# Editing a minibinder against a Brevibacillus DinB-like protein

The starting design is a 68-residue minibinder with three helices, set against a DinB-like domain-containing protein from Brevibacillus.

Target sequence: MNIHAVRTELIDKVDGLSDTELNQRAMEGVWTIGQVLEHLYLTEKAVAYHVRKALSNEDVQIEPKSISLILDRSNKVQAPAPYEPTDEPKHLQDLLLKLESTRTSLLAACEGAESSQLAKKGFTHPAFGLLDINQWIEFVGLHEQRHLEQIKEIKAHLSV

Starting design: QLSSASFLAFVDYPQLLRIMKRVYREYPGKSSREKQEIVLEEYFRRNPDLTDEQREDVEYSMLLFGFQ

Structure prediction before any mutation:
């Protein structure tokens, strides 16, 4: 999944939302668009942190594997997700700045490294096991695509 | 099951997941930040030999559970 293309569409879908709309809850127990965006930020922040550290570690042999299951939102069993975004009101411009800052950190960590070098570095995902850095970048794109579809559903429900 | 050379191999994800599930069930009225603090406090109590850097690594690893 191309992380630039997904991010461009994500910004297009949320650009122009008021903070009221951002924090409007479609139904009880469902994240707001602001909470989905915060979740995306927090996840990519964690990926960027671990990618930077993994690049300093020794090479490891990592078996290729598919992680496209992330796109499947049909309630297939995933790792439990008891971890939630905060309940505090969100501000769109703050979230967009955070998302951009985290993306910049992720890409800066990989600057100058070839794909073959990234394939030798990695860290463990709680559900998928050991992934190399190329796969972690793929994870970021797939995870954002998953939640972009969730945002589209919320917008449709709220008629925004 | 991961080698000691694998980054984050020291993290006991099964234990961390069990603590997260229990805290989520037992404290439904607490904020997400409060739940995270309870989880981390319990995990660090059960794993007292972690360095400060390893504790920070665990904190960031918790955020990866929320991909669904």
């Amino acid at each position: 999944m191309n992380i630039h293309a997904v991010r461009t569409e994500l910004i297009d879908k949320v650009d122009g939302l008021s903070d009221t709309e951002l924090n409007q809850r479609a139904m009880e127990g469902v994240w707001t668009i602001g909470q989905v965006l915060e979740h995306l930020y927090l996840t990519e922040k964690a990926v960027a942190y671990h990618v930077r550290k993994a690049l300093s570690n020794e090479d490891v042999q990592i078996e290729p594997k598919s992680i496209s299951l992330i796109l499947d939102r049909s309630n297939k069993v995933q790792a439990p997700a008891p971890y939630e975004p905060t309940d505090e009101p969100k501000h769109l411009q703050d979230l967009l700045l955070k998302l951009e800052s985290t993306r910049t950190s992720l890409l800066a960590a990989c600057e100058g490294a070839e794909s073959s070098q990234l394939a030798k570095k990695g860290f463990t995902h709680p559900a998928f096991g050991l992934l190399d850095i190329n796969q972690w970048i793929e994870f970021v794109g797939l995870h954002e695509q998953r939640h972009l579809e969730q945002i589209k559903e919320i917008k449709a429900h709220l008629s925004v | 099951q991961l080698s000691s050379a694998s980054f984050l191999a020291f993290v006991d994800y099964p234990q961390l997941l069990r603590i997260m599930k229990r805290v989520y069930r037992e404290y439904p009225g607490k904020s997400s930040r409060e739940k995270q603090e309870i989880v981390l406090e319990e995990y660090f109590r059960r794993n007292p030999d972690l360095t400060d850097e390893q504790r920070e690594d665990v904190e960031y690893s918790m955020l990866l559970f929320g991909f669904q």

The binder's third helix lies along the target helix bearing Ala46, Tyr49, His50 and Lys53, joined by Phe7 and Leu8 from the binder's opening loop. Its first two helices meet the target loop from Pro80 to Pro85, and the first also reaches target Pro126.

All structures and outcomes here are computed predictions, untested by experiment. Each step edits the working design, the best binder so far, and only improvements are carried forward.

## Tyr13 to Arg

Tyr13, in the first helix, hydrogen-bonds to the backbone of target Thr124 and rests against target Pro126. For the Arg variant, the predicted strength of binding shrinks sharply. No reliable pose emerges, suggesting that a flexible, charged chain cannot replace the ring.

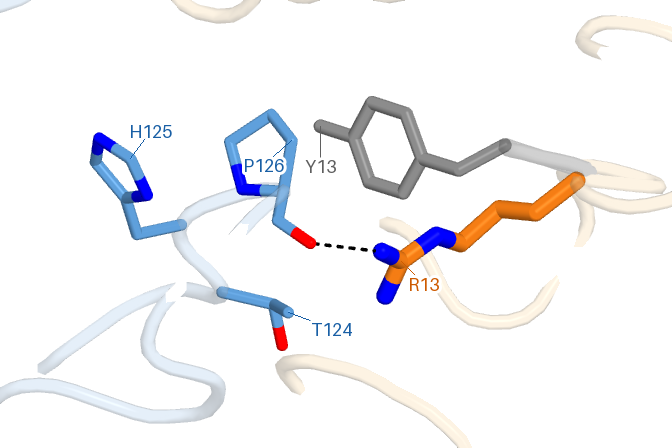
Tyr13 to Arg beside target Thr124, His125 and Pro126, with the old side chain gray, the new one orange and target residues blue. Dashes in these pictures mark polar contacts in a single prediction; the discussion ignores those that don't recur across predictions.

## Lys21 to Ile

Lys21, further along that helix, leans on target Pro80. The complex with the binder bearing Ile is likely looser than with the working design. Its arrangement is uncertain; perhaps this site prefers a long, polar side chain.

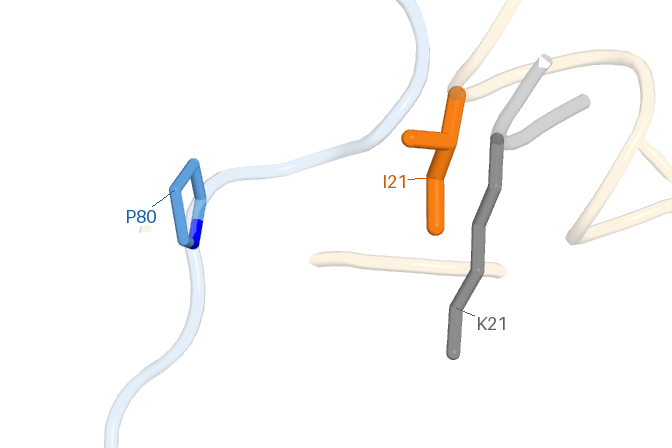
Lys21 to Ile near target Pro80.

## Asp57 to Asn

Asp57, in the third helix, hydrogen-bonds to target Tyr49 and forms a salt bridge with target Lys53. Predicted binding with Asn worsens. The variant cannot be placed confidently, but since Asn is similar in size, the missing charge is a plausible cause.

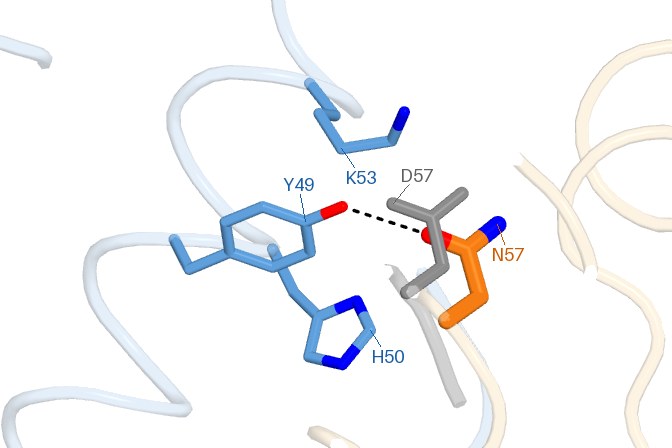
Asp57 to Asn beside target Tyr49, His50 and Lys53.

## Asp57 to Glu

Glu offers the same partners, target Tyr49 and Lys53, a negative charge on a longer arm. For this variant, the computed strength of binding shrinks. No dependable pose results. Taken together, the two replacements suggest that both charge and reach matter.

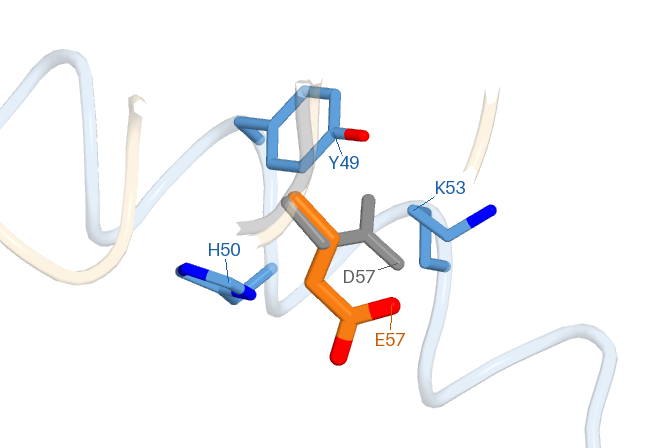
Asp57 to Glu beside target Tyr49, His50 and Lys53.

## Glu53 to Gln, Asp57 to Asn and Phe65 to Met

In the third helix, Glu53 and Asp57 both pair with target Lys53, while Phe65 touches target Pro126. The edited complex is likely looser than that of the working design. Its geometry is unresolved. Neutralizing both acids may contribute, though their effects cannot be separated from that of Met65.

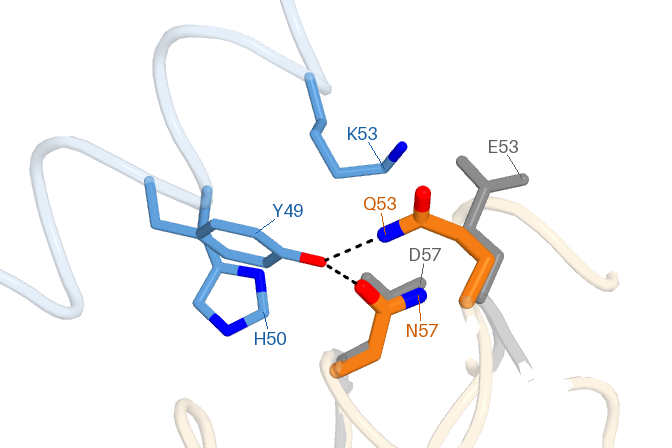
Asp57 to Asn and Glu53 to Gln near target Tyr49, His50 and Lys53.

## Phe7 to Tyr

Phe7, in the opening loop, nestles among target His50, Lys53, Ala54 and Phe123. Predicted binding with Tyr improves greatly, and this variant becomes the working design.

Tyr7 keeps those neighbors, reaches target Asn57 and hydrogen-bonds to both the backbone and side chain of target His50. Elsewhere, binder Ser3 gains a backbone hydrogen bond with target Gln61 and binder Ser6 meets target Phe123, while binder Gly66 loses its bond to target His39. The added hydroxyl probably anchors the loop without sacrificing the ring's packing.

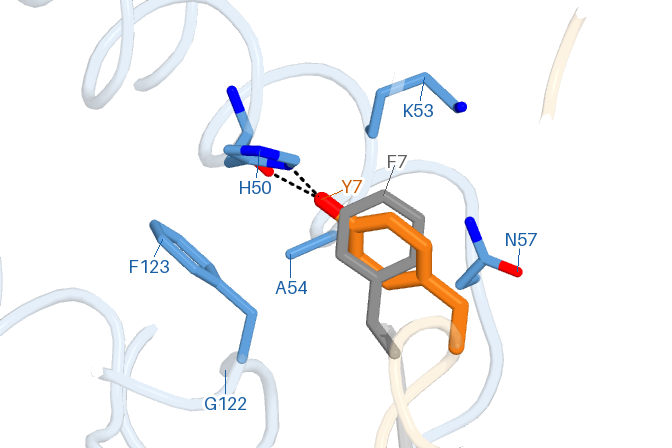
Phe7 to Tyr among target His50, Lys53, Ala54, Asn57 and Phe123.

## Tyr24 to Asp, Asp57 to Tyr and Leu64 to Trp

Tyr24, in the first helix, touches target Glu84. In the third, Asp57 pairs with target Lys53, and Leu64 fits against target Ala46, Pro126 and Trp136. For this variant, the expected strength of binding shrinks markedly. With no credible pose, repulsion from target Glu84, a lost salt bridge and crowding by Trp all remain possible causes.

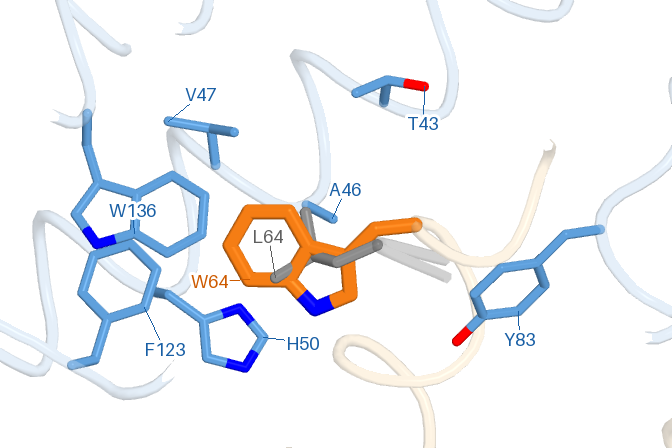
Leu64 to Trp among target Thr43, Ala46, His50 and Trp136.

## Lys21 to Trp, Tyr24 to His and Tyr60 to Asp

Lys21 now only grazes target Pro80, and Tyr24 meets target Glu84. Tyr60, in the third helix, spreads across target Lys45, Ala46, Tyr49 and His50. The complex bearing these edits is likely far looser than with the working design. Its structure is uncertain. Trading the broad Tyr60 ring for a small acid could be costly, but no edit is isolated.

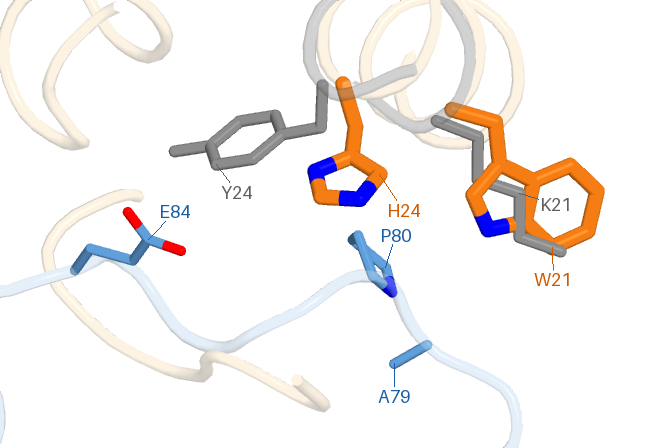
Lys21 to Trp and Tyr24 to His, laid onto the earlier design's pose, near target Ala79, Pro80 and Glu84.

## Phe65 to Arg

Phe65 ends the third helix against target Pro126. Modelled binding with Arg worsens. Arg65 keeps that contact and adds target Pro82, but binder Tyr7 loses its bond to the backbone of target His50. The proline rings probably offer a charged group little compensation for leaving water.

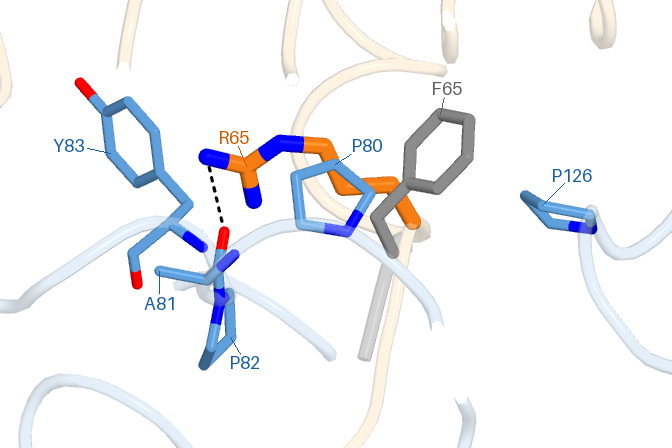
Phe65 to Arg near target Pro82, Tyr83 and Pro126.

## Leu8 to Ala, Leu64 to Ala and Phe67 to His

Leu8 covers target His50 and Phe123, and Leu64 meets target Ala46, Pro126 and Trp136. Phe67, in the tail, contacts target Ile70, Val77, His125, Phe128 and Arg146. For this variant, the predicted strength of binding falls steeply.

Ala8 has no stable partner, Ala64 and His67 only brush the target, and several opening-loop contacts gained with Tyr7 disappear. The combined loss of hydrophobic surface is the likely reason.

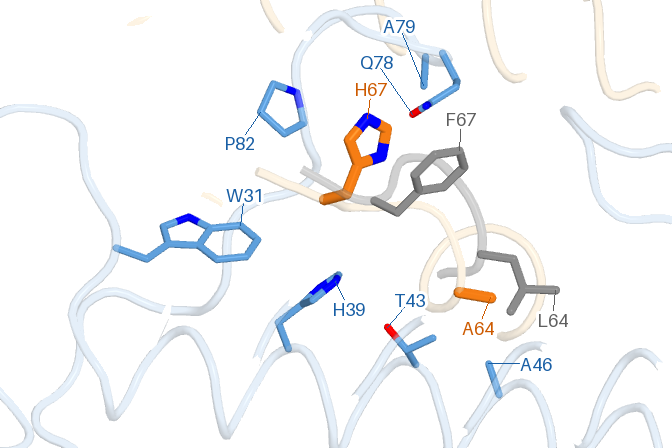
Phe67 to His and Leu64 to Ala near target Trp31, His39, Thr43 and Ala46.

## Lys35 to Tyr, Leu63 to Ile and Phe67 to Leu

Lys35, in the second helix, skims target Glu84. Leu63, in the third, rests on target Ala46 and Tyr83, and Phe67 lies by target His125. The resulting complex is likely looser than with the working design.

Tyr35 grazes target Pro82, Ile63 adds target Leu42, and Leu67 meets target Thr43, His125 and Phe139. Losing the tail's ring may matter, but these contacts give no clear explanation.

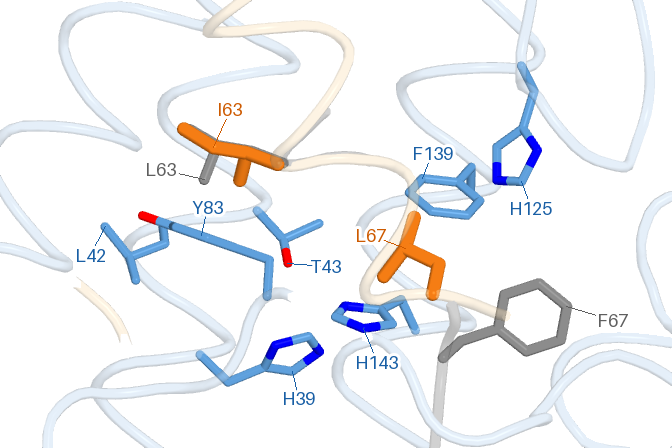
Phe67 to Leu and Leu63 to Ile near target Leu42, Tyr83, His125 and Phe139.

## Tyr7 to Phe, Leu17 to Ile and Leu64 to Met

Tyr7 bonds to target His50, Leu17 in the first helix touches target Ala79 and Pro80, and Leu64 sits against target Trp136. Predicted binding with these edits worsens greatly. No trustworthy pose emerges. Removing the hydroxyl reverses the earlier gain and could explain much of the loss, though the other edits may contribute.

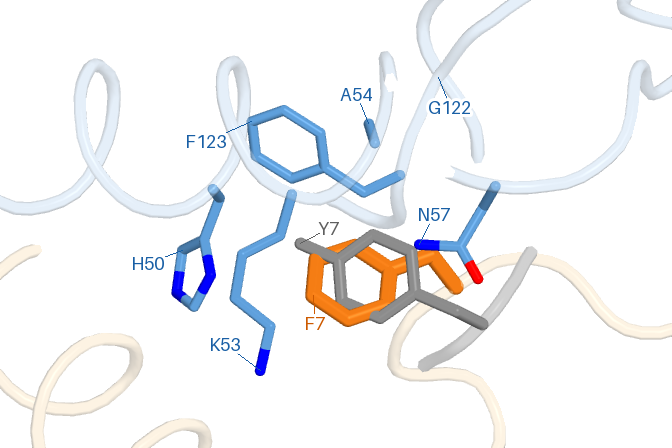
Tyr7 to Phe among target His50, Lys53, Ala54 and Phe123.

## Lys21 to Arg, Lys35 to Met and Leu63 to Phe

The two lysines lightly touch target Pro80 and Glu84, respectively, while Leu63 meets target Ala46 and Tyr83. For this variant, the computed strength of binding persists at about the same level, so the working design stays.

Arg21 has no lasting contact, Met35 lies against target Ala81 and Pro82, and Phe63 switches to target Leu42. These positions may be tolerant, or gains may offset losses.

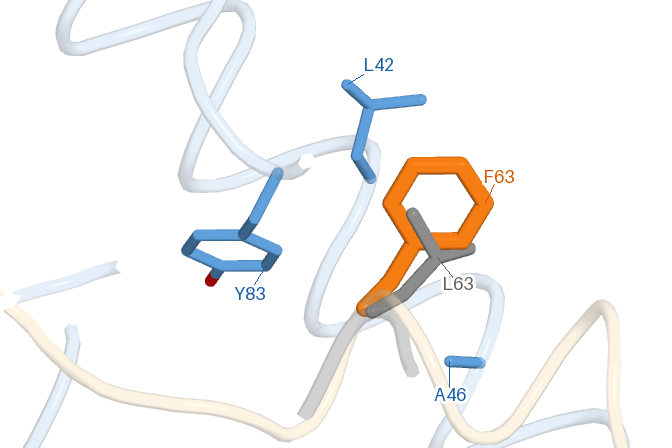
Leu63 to Phe beside target Leu42, Ala46 and Tyr83.

## Leu17 to Arg, Ser61 to Thr and Gly66 to Ser

Leu17 rests on target Ala79 and Pro80, Ser61 in the third helix hydrogen-bonds to target His50, and Gly66 in the tail skims target Ala79, Pro80 and Pro82. The complex bearing these edits is likely tighter than with the working design, and all three are carried forward.

Arg17 hydrogen-bonds to the backbone of target Pro126, and Thr61 preserves the bonds to target His50. Ser66 touches target Tyr83 and restores the bond from the binder's backbone to target His39. The added hydrogen bonds plausibly help, although credit belongs to the set.

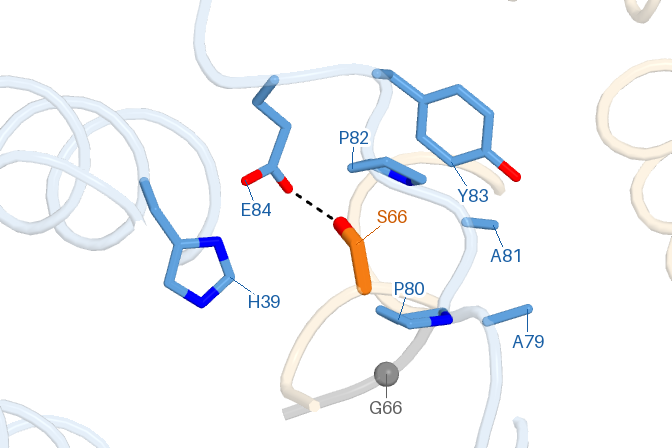
Gly66 to Ser near target His39 and the target loop from Ala79 to Glu84.

## Tyr24 to Phe

Tyr24 now lies against target Ala81 and Pro82. Predicted binding with Phe roughly holds, and the edit is not kept. Phe24 meets target Pro80 and Ala81, while binder Arg33 gains a salt bridge with target Glu88. Unlike the hydroxyl of Tyr7, this one makes no bond to the target and seems dispensable.

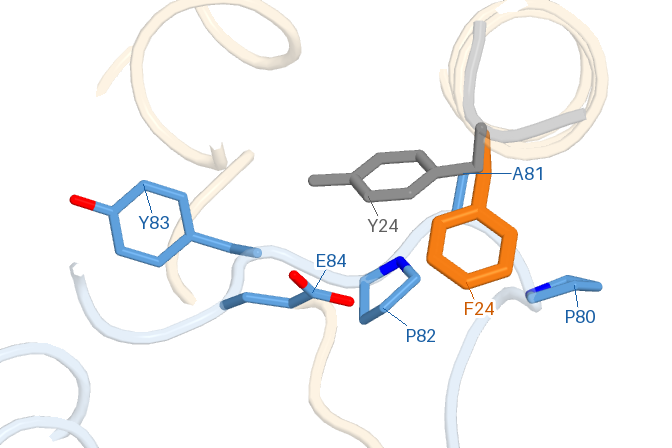
Tyr24 to Phe along the target loop from Pro80 to Glu84.

## Tyr13 to Asp, Tyr24 to Gln and Phe65 to Val

Tyr13 and Phe65 both contact target Pro126, while Tyr24 covers target Ala81 and Pro82. For this variant, the expected strength of binding shrinks drastically.

The binder shifts, Asp13 and Gln24 find no steady partners, Val65 makes only glancing contacts, and Tyr7 loses part of its hold. Aromatic rings pack well against proline, so removing these together probably unseats the binder.

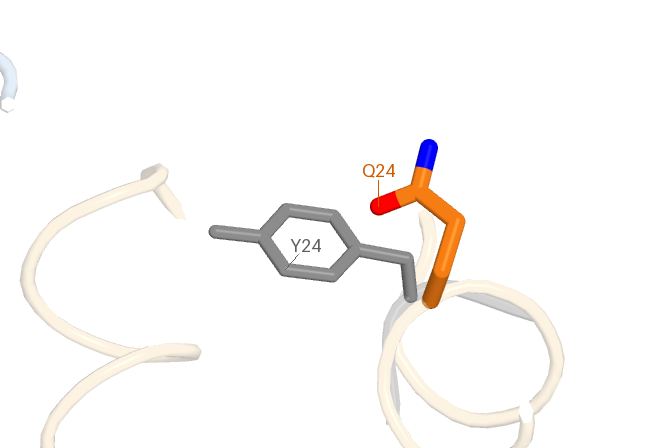
Tyr24 to Gln, with the old binder laid onto the new pose and no target residue close enough to draw.

## The resulting design

The best design carries Phe7 to Tyr, Leu17 to Arg, Ser61 to Thr and Gly66 to Ser. It is predicted to bind far better than the start, with a confidently modelled interface.

Final design: QLSSASYLAFVDYPQLRRIMKRVYREYPGKSSREKQEIVLEEYFRRNPDLTDEQREDVEYTMLLFSFQ

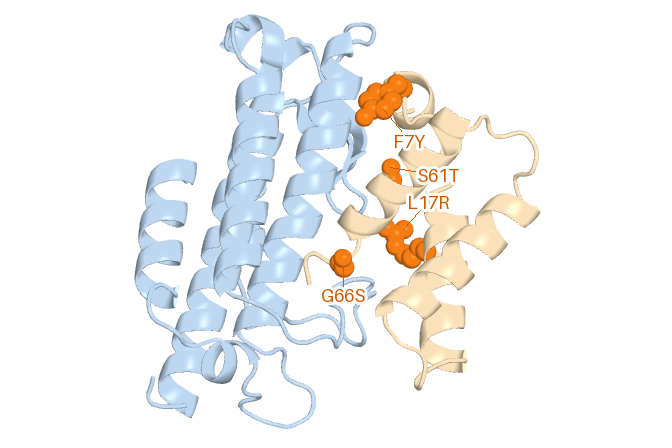
The whole final complex, with the target pale blue, the binder pale orange and side chains that differ from the start as orange spheres.

The predictions favor a binder centered on target His50. The clearest preference is Tyr at binder position 7, which combines packing with hydrogen bonding. Single edits also favor a short acid at 57, facing target Tyr49 and Lys53, and rings at 13 and 65 against target Pro126. Grouped edits more tentatively support Leu at 8 and 64, aromatic side chains at 24, 60 and 67, and Arg17, Thr61 and Ser66 together.

The predictions disfavor Arg at binder position 13 or 65, Ile at 21, neutralizing or lengthening Asp57, and stripping several large hydrophobic side chains from the interface at once.